User: I want to learn what makes a minibinder better against one target, the NAD-binding protein from the salt-loving archaeon Halosimplex, or perhaps one domain of it. Here is the target sequence: MVLGDARRRMNDVLARPRKTMVVGTSREAQTLACRLAEDFDVTFVSDQEELLTGDRTADFDTEYAALDDGSDLSMLDLSVDAAVVAAGRDRINMLAAQHIRTRCDVDRLVVRVNDPSRESAFAALDAETICPTDVLEPAIRSSLDDS
And here is the 73-residue starting binder: NSKSKILEELEERLTDVLSRNDEYENAEEFSEELNEIIDEAYENGITASEYFDIASSAFDQVFGSEEEEEEED

Predicted structure:
């Protein structure tokens, strides 16, 4: 009986695309939102207005938030299943993650962390952390070792 | 007097909480302490931008500045 209940809840989740917020400040983050939109119901949130309009935004929703000075973070309060915080600076990512964990009820929080020494603070917010260097290093090492 | 002093006290609390991030039993406990600071800030008329400034300063005190400074040269 317990296994049947768990399986049923899993099927309910998989029956619809997860609502996913992607927070970013660059073309790289917009590209991430675009690729995730192939499988998720994506809203891209940025302070860079040029990233919120145009042909590249056709497959995802867009919203503005004042990420650079924190004056208006209300769009981080979207009702979503998951949040991806992938701006280029750890400070912005920490502040956005704090806002999400203290003001929102988001099941999964994935955060880009540029400096590995800061990872524990994000983990303390129950965030899954991804350090770009940790991802990139194995691929580069493998390329260098192809003998 | 009073607003500047409140901001200074809140920054100290934020710095302390961030510096002890690995001492919390779970994320809910850590988040509740942060939320209490945020709530106190707003109750005392601190704007979101002012809170962002002290939180950024606390981040820098605990983790160091990550910006590339162009102040000298």
């Amino acid at each position: 009986m317990v296994l049947g209940d768990a399986r049923r809840r899993m099927n309910d989740v998989l029956a619809r695309p997860r609502k996913t917020m992607v927070v970013g400040t660059s073309r790289e983050a917009q590209t991430l939102a675009c690729r995730l939109a192939e499988d998720f119901d994506v809203t891209f949130v940025s302070d860079q207005e040029e990233l919120l309009t145009g042909d590249r935004t056709a497959d995802f929703d867009t919203e503005y938030a004042a990420l650079d000075d924190g004056s208006d973070l209300s769009m981080l309060d979207l009702s979503v299943d998951a949040a991806v915080v992938a701006a280029g600076r750890d400070r912005i990512n920490m502040l956005a993650a704090q806002h999400i964990r203290t003001r929102c009820d988001v099941d999964r929080l994935v955060v880009r962390v540029n400096d590995p020494s800061r990872e524990s603070a994000f983990a303390a917010l129950d965030a899954e952390t991804i350090c770009p260097t940790d991802v990139l290093e194995p691929a580069i090492r493998s390329s260098l070792d192809d003998s | 007097n009073s607003k500047s002093k409140i901001l200074e006290e809140l920054e100290e609390r934020l710095t302390d909480v961030l510096s002890r991030n690995d001492e919390y039993e779970n994320a809910e406990e850590f988040s509740e302490e942060l939320n209490e600071i945020i709530d106190e800030a707003y109750e005392n008329g601190i704007t979101a931008s002012e809170y962002f400034d002290i939180a950024s300063s606390a981040f820098d005190q605990v983790f160091g500045s990550e910006e590339e400074e162009e102040e000298e040269d």
Which surface of the target does the binder cover?

Model: Mostly two target helices, one running from Asp90 to Arg103 and the other from Arg118 to Leu125, plus the loop from Leu67 to Leu73. It is a mixed surface. Leu95, Met94, Ala121, Ala124 and Leu125 offer greasy contact, Arg89, Arg91, Arg103 and Arg118 bring positive charge, and Asp68, Asp69 and Asp90 bring negative charge. The binder answers with three helices and an acidic tail. Its Phe30, Phe52, Phe59 and Phe63 cover the greasy parts, while its Asp39, Asp60, Glu66 and Glu67 pair with arginines. Keep in mind that all the structures and binding results we discuss are computed; none was measured in a laboratory.

User: Take Ala55→Asn, in the middle of the binder's helix 3. Would this variant bind the target weaker than the starting design, or stronger?

Model: Stronger, most likely, and by a large predicted margin, so it becomes the best design so far. Ala55 only grazes the target's Leu95. Asn55 rests firmly against Leu95 and hydrogen-bonds to Gln98. A plausible reason is that a polar amide suits Gln98 where a methyl group has nothing to offer it. Nearby, the binder's Phe52 gives up Asp69 and Gly70 but gains Ile92.

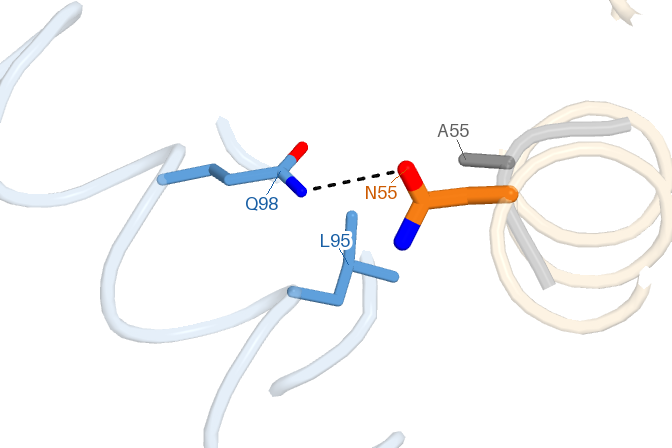
Ala55→Asn, with the old side chain in gray, the new one in orange and the target's Leu95 and Gln98 in blue. Only one of the repeated predictions is pictured each time, with dashes for its possible hydrogen bonds; the discussion ignores those that don't recur across predictions.

User: The next round keeps Asn55 and tries Glu69→Asp in the acidic tail. Does that mutation make this binder a better binder?

Model: No, it's no different as far as the predictions can tell, and the best design so far stays as it is. Glu69 has no lasting contact with the target, and Asp69 of the binder only brushes the target's Arg89. Both side chains are acidic, so little of the chemistry changes.

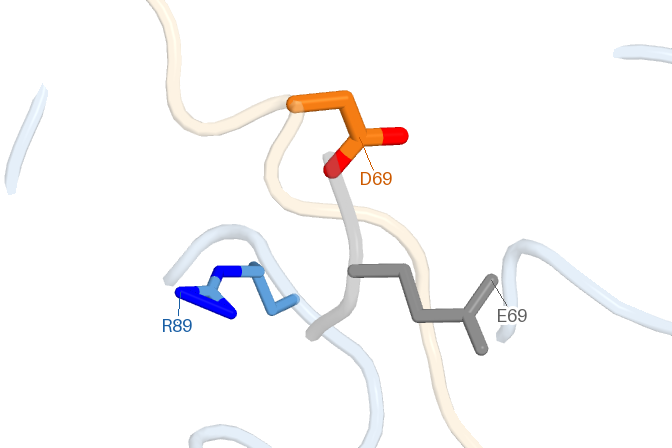
Glu69→Asp near the target's Arg89, with the old binder laid onto the new pose.

User: Now Phe30→Ala, on helix 2. Statement: this mutation would impair recognition of the target. True?

Model: True, recognition would be impaired, and the predicted loss is large, so Phe30 stays. Phe30 lies against the target's Ala124 and Leu125, whereas Ala30 reaches only Ala124. Binder Leu34 picks up Leu125 instead, but the backbone hydrogen bond from binder Gly64 to Arg118 disappears. The likely reason is the loss of a large greasy ring from a greasy patch.

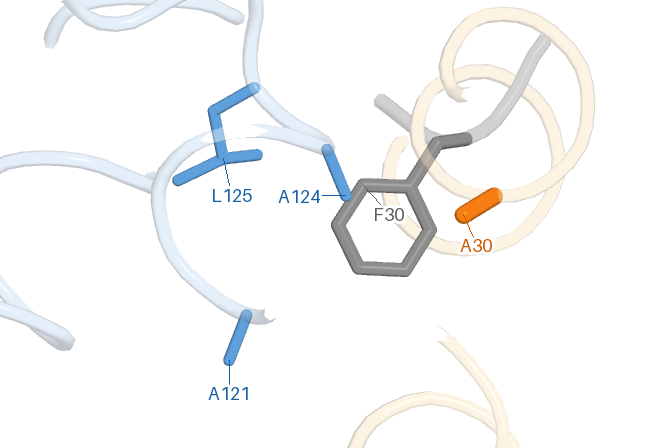
Phe30→Ala beside the target's Ala121, Ala124 and Leu125.

User: One turn further along helix 2 is Leu34. Would the Leu34→Phe variant bind the target weaker than the best design so far, or stronger?

Model: Stronger, most likely, by a plain margin, and Phe34 is carried forward. Leu34 touches Gln98 of the target. Phe34 keeps that contact and adds Leu125, probably because the larger aromatic ring can cover both residues.

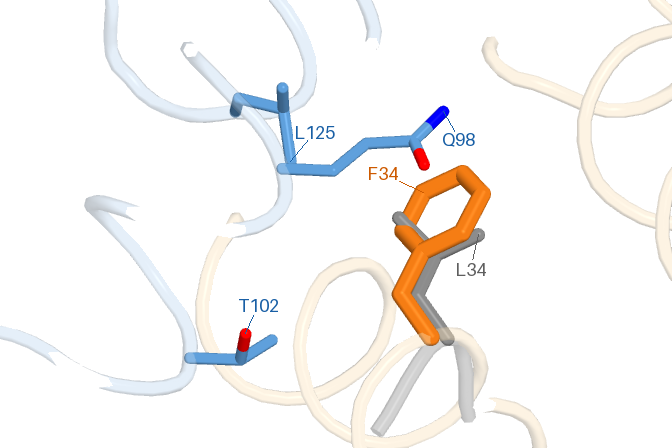
Leu34→Phe beside the target's Gln98, Thr102 and Leu125.

User: Next come two mutations together on helix 2, Asn35→Glu and Ile38→Arg. Do they make this binder a better binder?

Model: Yes, they do, with a plain predicted gain, and both are kept. Glu35 packs against the target's Thr102, just as Asn35 does. Ile38 lies against His99 and Arg103; Arg38 still does, and adds hydrogen bonds to His99 and Thr102, though it brings its positive charge close to that of Arg103. The new hydrogen bonds may help, but the two mutations arrive together, so neither can claim the gain.

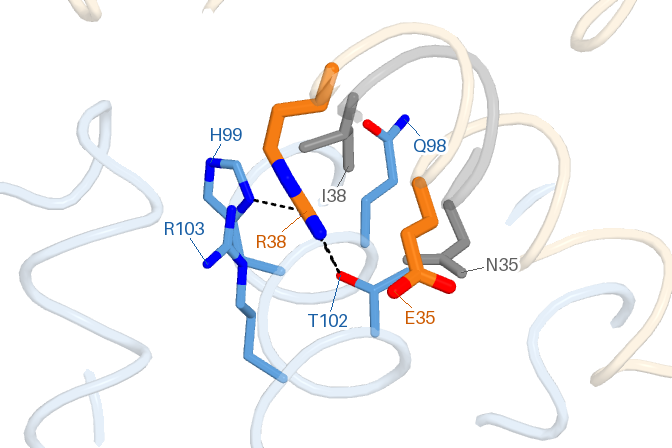
Asn35→Glu and Ile38→Arg beside the target's Gln98, His99, Thr102 and Arg103.

User: Another pair: Ala48→Arg at the start of helix 3 and Gly64→Tyr in the loop after it. Statement: these mutations would impair recognition of the target. True?

Model: True, recognition would be impaired, by a plain predicted margin, so neither is kept. Arg48 does form a salt bridge with Asp69 of the target, which Ala48 merely packs against. On the other side, Tyr64 loses the backbone hydrogen bond that Gly64 makes to Arg118, and binder Glu66 lets go of Asp90. Those losses may outweigh the new salt bridge, though the round can't say which mutation does the harm.

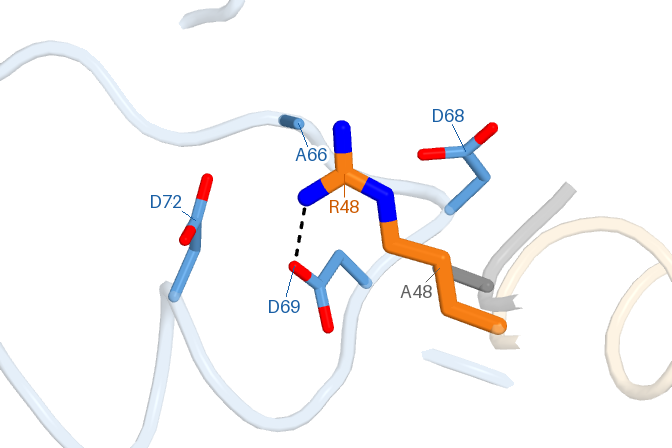
Ala48→Arg beside the target's Ala66, Asp68, Asp69 and Asp72.

User: Glu69→Asp comes round again, now with Phe34, Glu35 and Arg38 in place. Would this variant bind the target weaker than the best design so far, or stronger?

Model: Probably neither; the two are predicted to be roughly equal, and Glu69 stays. Here neither side chain makes a lasting contact with the target, so a swap between two acids has little to act on.

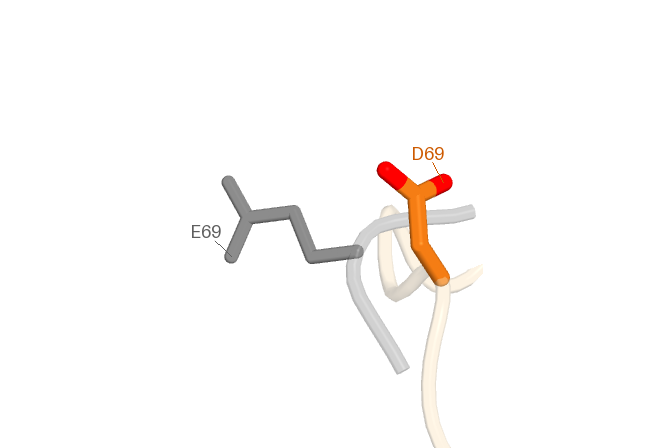
Glu69→Asp in the binder's tail, with no target residue close enough to be drawn.

User: Phe59 sits on helix 3, facing the target. Does Phe59→Trp make this binder a better binder?

Model: No, a much worse one by prediction, and Phe59 stays. Trp59 touches the same target residues as Phe59: Asp90, Arg91, Met94, Arg118 and Phe122. The differences lie elsewhere. Binder Asn21 no longer packs on Ser120, and Gly64 loses its backbone hydrogen bond to Arg118. Perhaps the bulkier double ring is too large for this spot and disturbs its neighbors.

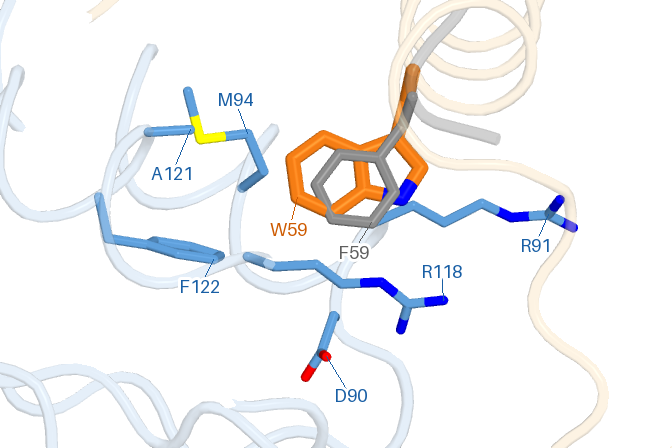
Phe59→Trp beside the target's Asp90, Arg91, Met94, Arg118, Ala121 and Phe122.

User: Phe34→Gln now, together with Ala48→Ile. Statement: these mutations would impair recognition of the target. True?

Model: True, recognition would be impaired, with a large predicted drop, so Phe34 and Ala48 remain. Phe34 covers Gln98 and Leu125 of the target, and Ala48 touches Asp69. For the double mutant, the prediction doesn't settle on a trustworthy placement, so there are no new contacts to compare. Replacing a greasy ring with a polar chain beside Leu125 is a reasonable suspect, but Ile48 can't be cleared.

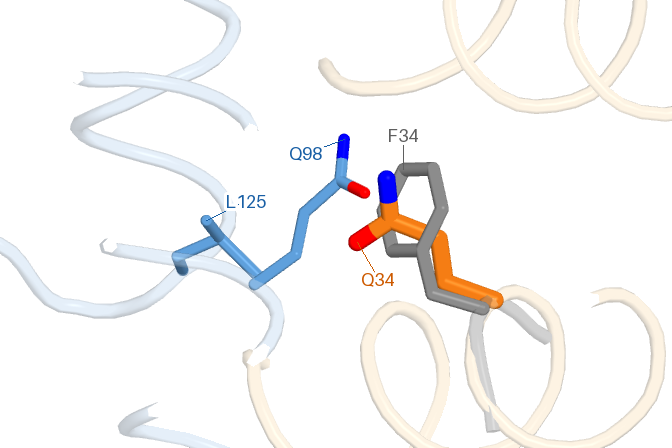
Phe34→Gln beside the target's Gln98 and Leu125, with the variant laid onto the earlier design's pose.

User: Lys5→Arg, near the start of helix 1. Would this variant bind the target weaker than the best design so far, or stronger?

Model: Probably neither; they are predicted to be roughly equal, and Lys5 stays. Neither side chain has a lasting contact with the target, and both carry a positive charge, so a flat result is what one would expect.

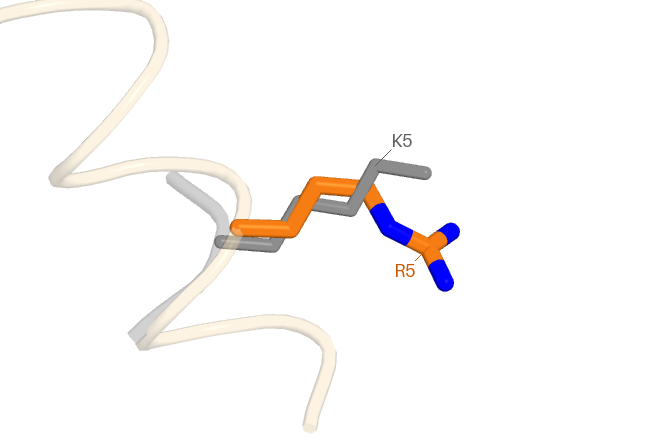
Lys5→Arg on helix 1, with no target residue close enough to be drawn.

User: Back to helix 2: Arg38→Trp, paired with Glu68→Gly in the tail. Do these mutations make this binder a better binder?

Model: Yes, they do, by a plain predicted margin, and Trp38 and Gly68 join the best design so far. Arg38 gives up its hydrogen bonds to His99 and Thr102, and Trp38 packs only on Arg103. What also goes is a positive charge sitting near the target's own Arg103, which may be the benefit. Position 68 has no lasting contact before or after, but with both changed at once its share is unknown.

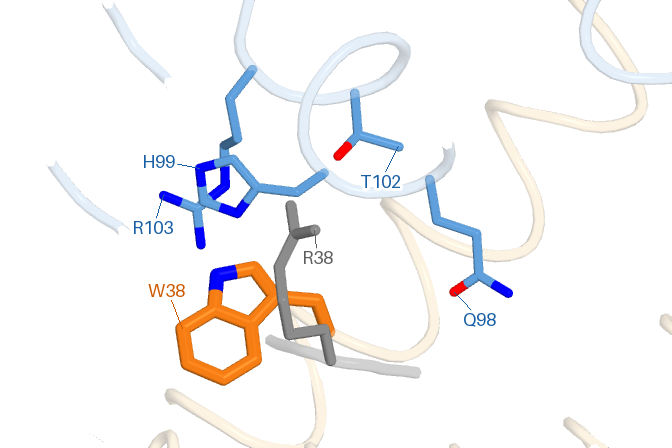
Arg38→Trp beside the target's Gln98, His99, Thr102 and Arg103.

User: Ala27→Phe, at the end of helix 2 that lies near Leu125. Statement: this mutation would impair recognition of the target. True?

Model: True, recognition would be impaired, by a plain predicted margin, and Ala27 stays. Oddly, Phe27 touches more of the target: it keeps Leu125 and Asp126 and adds Arg101. The contacts therefore don't explain the loss. The bulk of the ring may cost more than the extra contact returns.

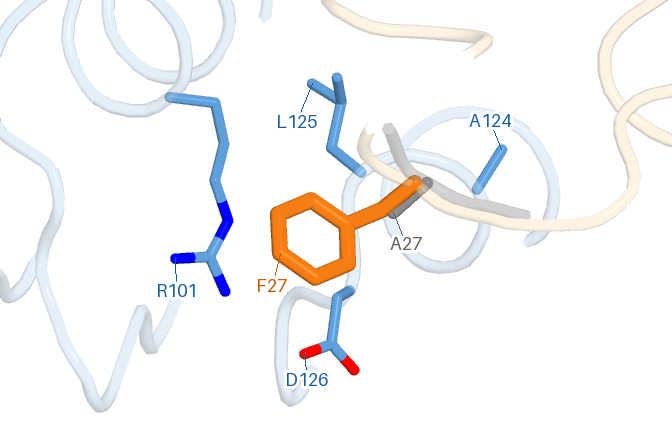
Ala27→Phe beside the target's Arg101, Ala124, Leu125 and Asp126.

User: Glu69→Asp once more, this time alongside Trp38 and Gly68. Would this variant bind the target weaker than the best design so far, or stronger?

Model: Probably neither; the prediction is again roughly equal, and Glu69 stays. The residue has no lasting contact with the target in either form, and its negative charge is unchanged.

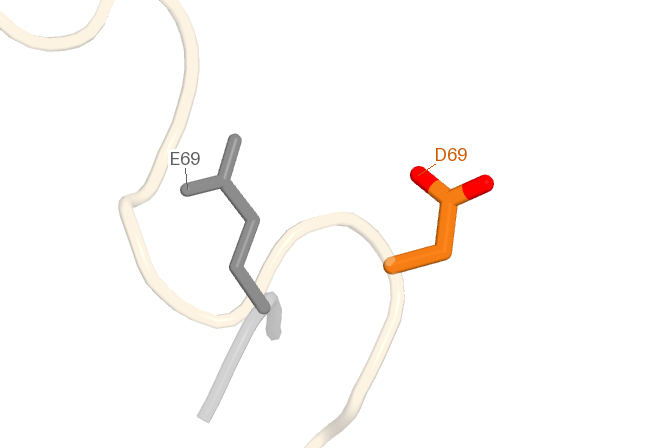
Glu69→Asp in the tail, with the old binder laid onto the new pose and no target residue close enough to be drawn.

User: Then Trp38→Ala, by itself. Does it make this binder a better binder?

Model: No, it's no different by prediction, so Trp38 stays. Trp38 packs on the target's Arg103, while Ala38 has no lasting contact at all. That the loss costs nothing noticeable suggests the tryptophan ring contributes little here.

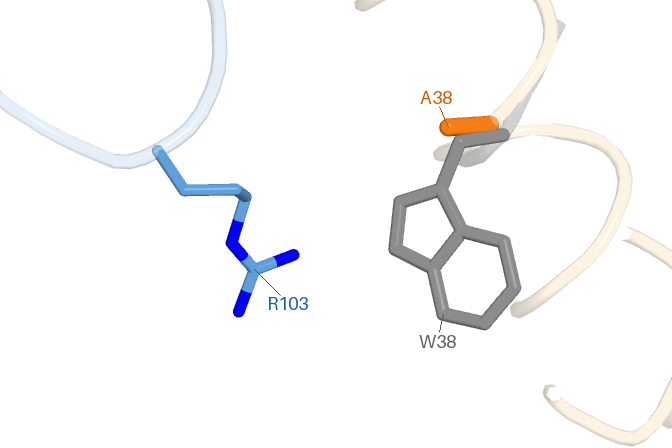
Trp38→Ala beside the target's Arg103.

User: Leu18→Tyr on helix 1, with Trp38→Arg on helix 2. Statement: these mutations would impair recognition of the target. True?

Model: True, recognition would be impaired, and the predicted loss is large; neither is kept. Leu18 only skims Met94 and Gln98, while Tyr18 packs on Met94 and hydrogen-bonds to Gln98. Arg38 regains hydrogen bonds to His99 and Thr102, but again sits near the like charge of Arg103. Meanwhile binder Phe34 loses Leu125, which may be part of the cost. The pair can't be separated.

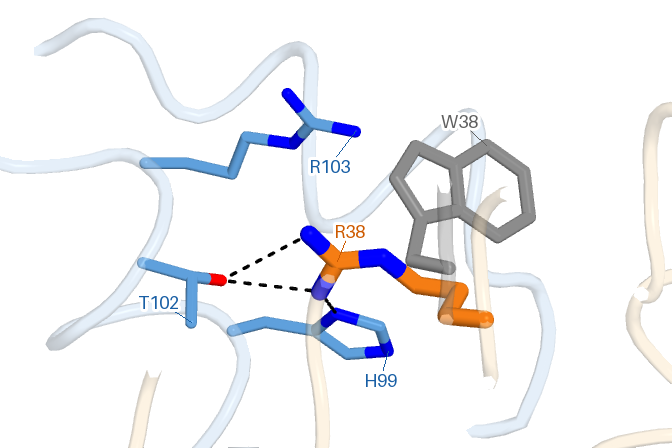
Trp38→Arg beside the target's His99, Thr102 and Arg103.

User: Trp38→Arg again, now with Ser65→Tyr in the loop after helix 3. Would this variant bind the target weaker than the best design so far, or stronger?

Model: Weaker, most likely, by a plain margin, so Trp38 and Ser65 stay. Arg38 once more bonds to His99 and Thr102 with Arg103 close by, and charge repulsion may offset those bonds. Ser65 has no lasting contact, and Tyr65 only grazes Arg118. Blame can't be divided between the two.

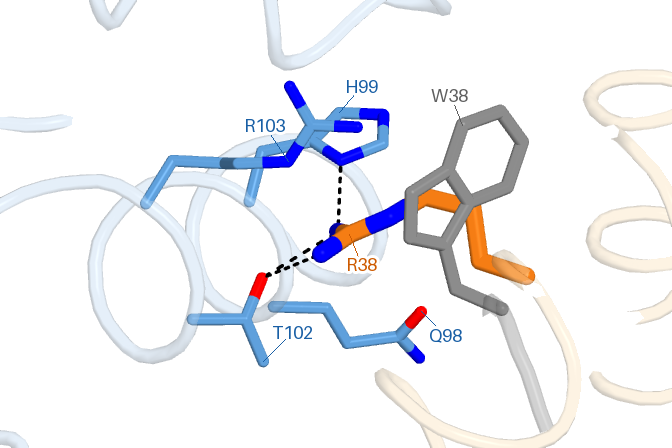
Trp38→Arg beside the target's Gln98, His99, Thr102 and Arg103.

User: Leu14→Tyr on helix 1, together with Glu69→Asp. Do they make this binder a better binder?

Model: No, a much worse one by prediction, and neither is kept. Leu14 has no lasting contact with the target, whereas Tyr14 packs on Gln98 and hydrogen-bonds to it. Asp69 of the binder only brushes Arg118. Since Glu69→Asp alone makes no difference in this same background, Leu14→Tyr is the likely culprit. Its new contacts don't explain the loss; the larger, more polar side chain may simply not fit there.

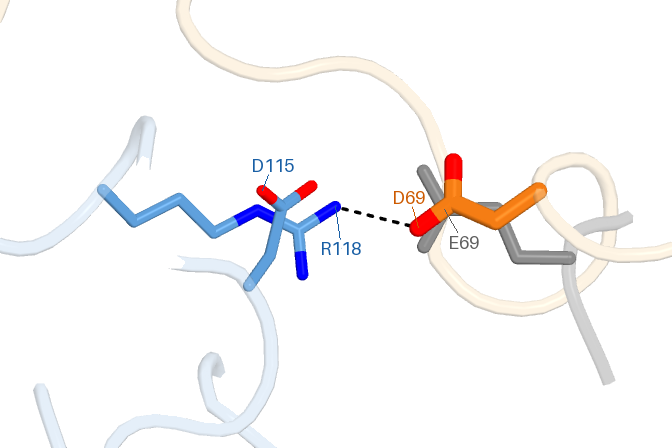
Glu69→Asp near the target's Asp115 and Arg118.

User: So which design ends up as the best?

Model: The one with Asn55, Phe34, Glu35, Trp38 and Gly68, predicted to bind far more strongly than the starting design. Its sequence is: NSKSKILEELEERLTDVLSRNDEYENAEEFSEEFEEIWDEAYENGITASEYFDINSSAFDQVFGSEEGEEEED

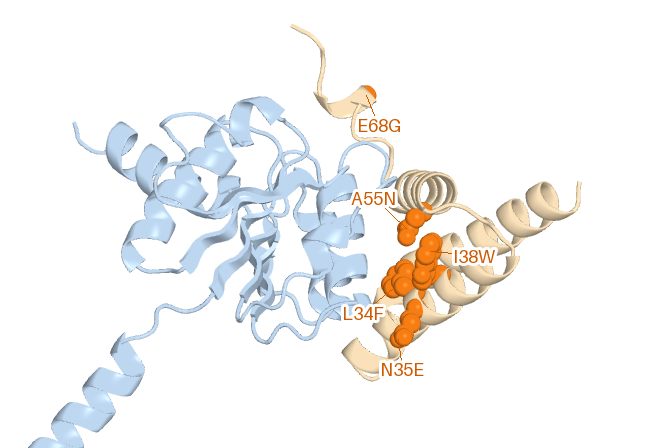
The whole final complex, with the target in pale blue, the binder in pale orange and the side chains that differ from the start as orange spheres.

User: What does this target want from a binder, then?

Model: The predictions favor aromatic side chains of the right size on its greasy patches. Phe30 should stay large, Phe34 does better than leucine beside Leu125, and Phe59 should not grow into tryptophan. Phe52 and Phe63 also make broad contact, though no round tests them. Position 55 favors a polar asparagine that can reach Gln98 while resting on Leu95.

Around the target's arginines, acidic or uncharged side chains look safer. Binder Glu66 pairs with Arg118, although it too is untested. At position 38, tryptophan and alanine come out equal, and returning to arginine goes with weaker predicted binding both times, always with a partner mutation. Arginine there did accompany an earlier gain alongside Glu35, so the case against it is suggestive, not settled.

Avoid bulk at position 27, and be wary of it at 48 and 64, where the larger residues were only tried in pairs. Leave Leu14 alone, and probably Leu18. Lys5 and Glu69 tolerate close substitutes but offer no predicted gain. Above all, a new contact is not a gain in itself: Phe27, Arg48 and Tyr14 each add one in variants predicted to bind worse.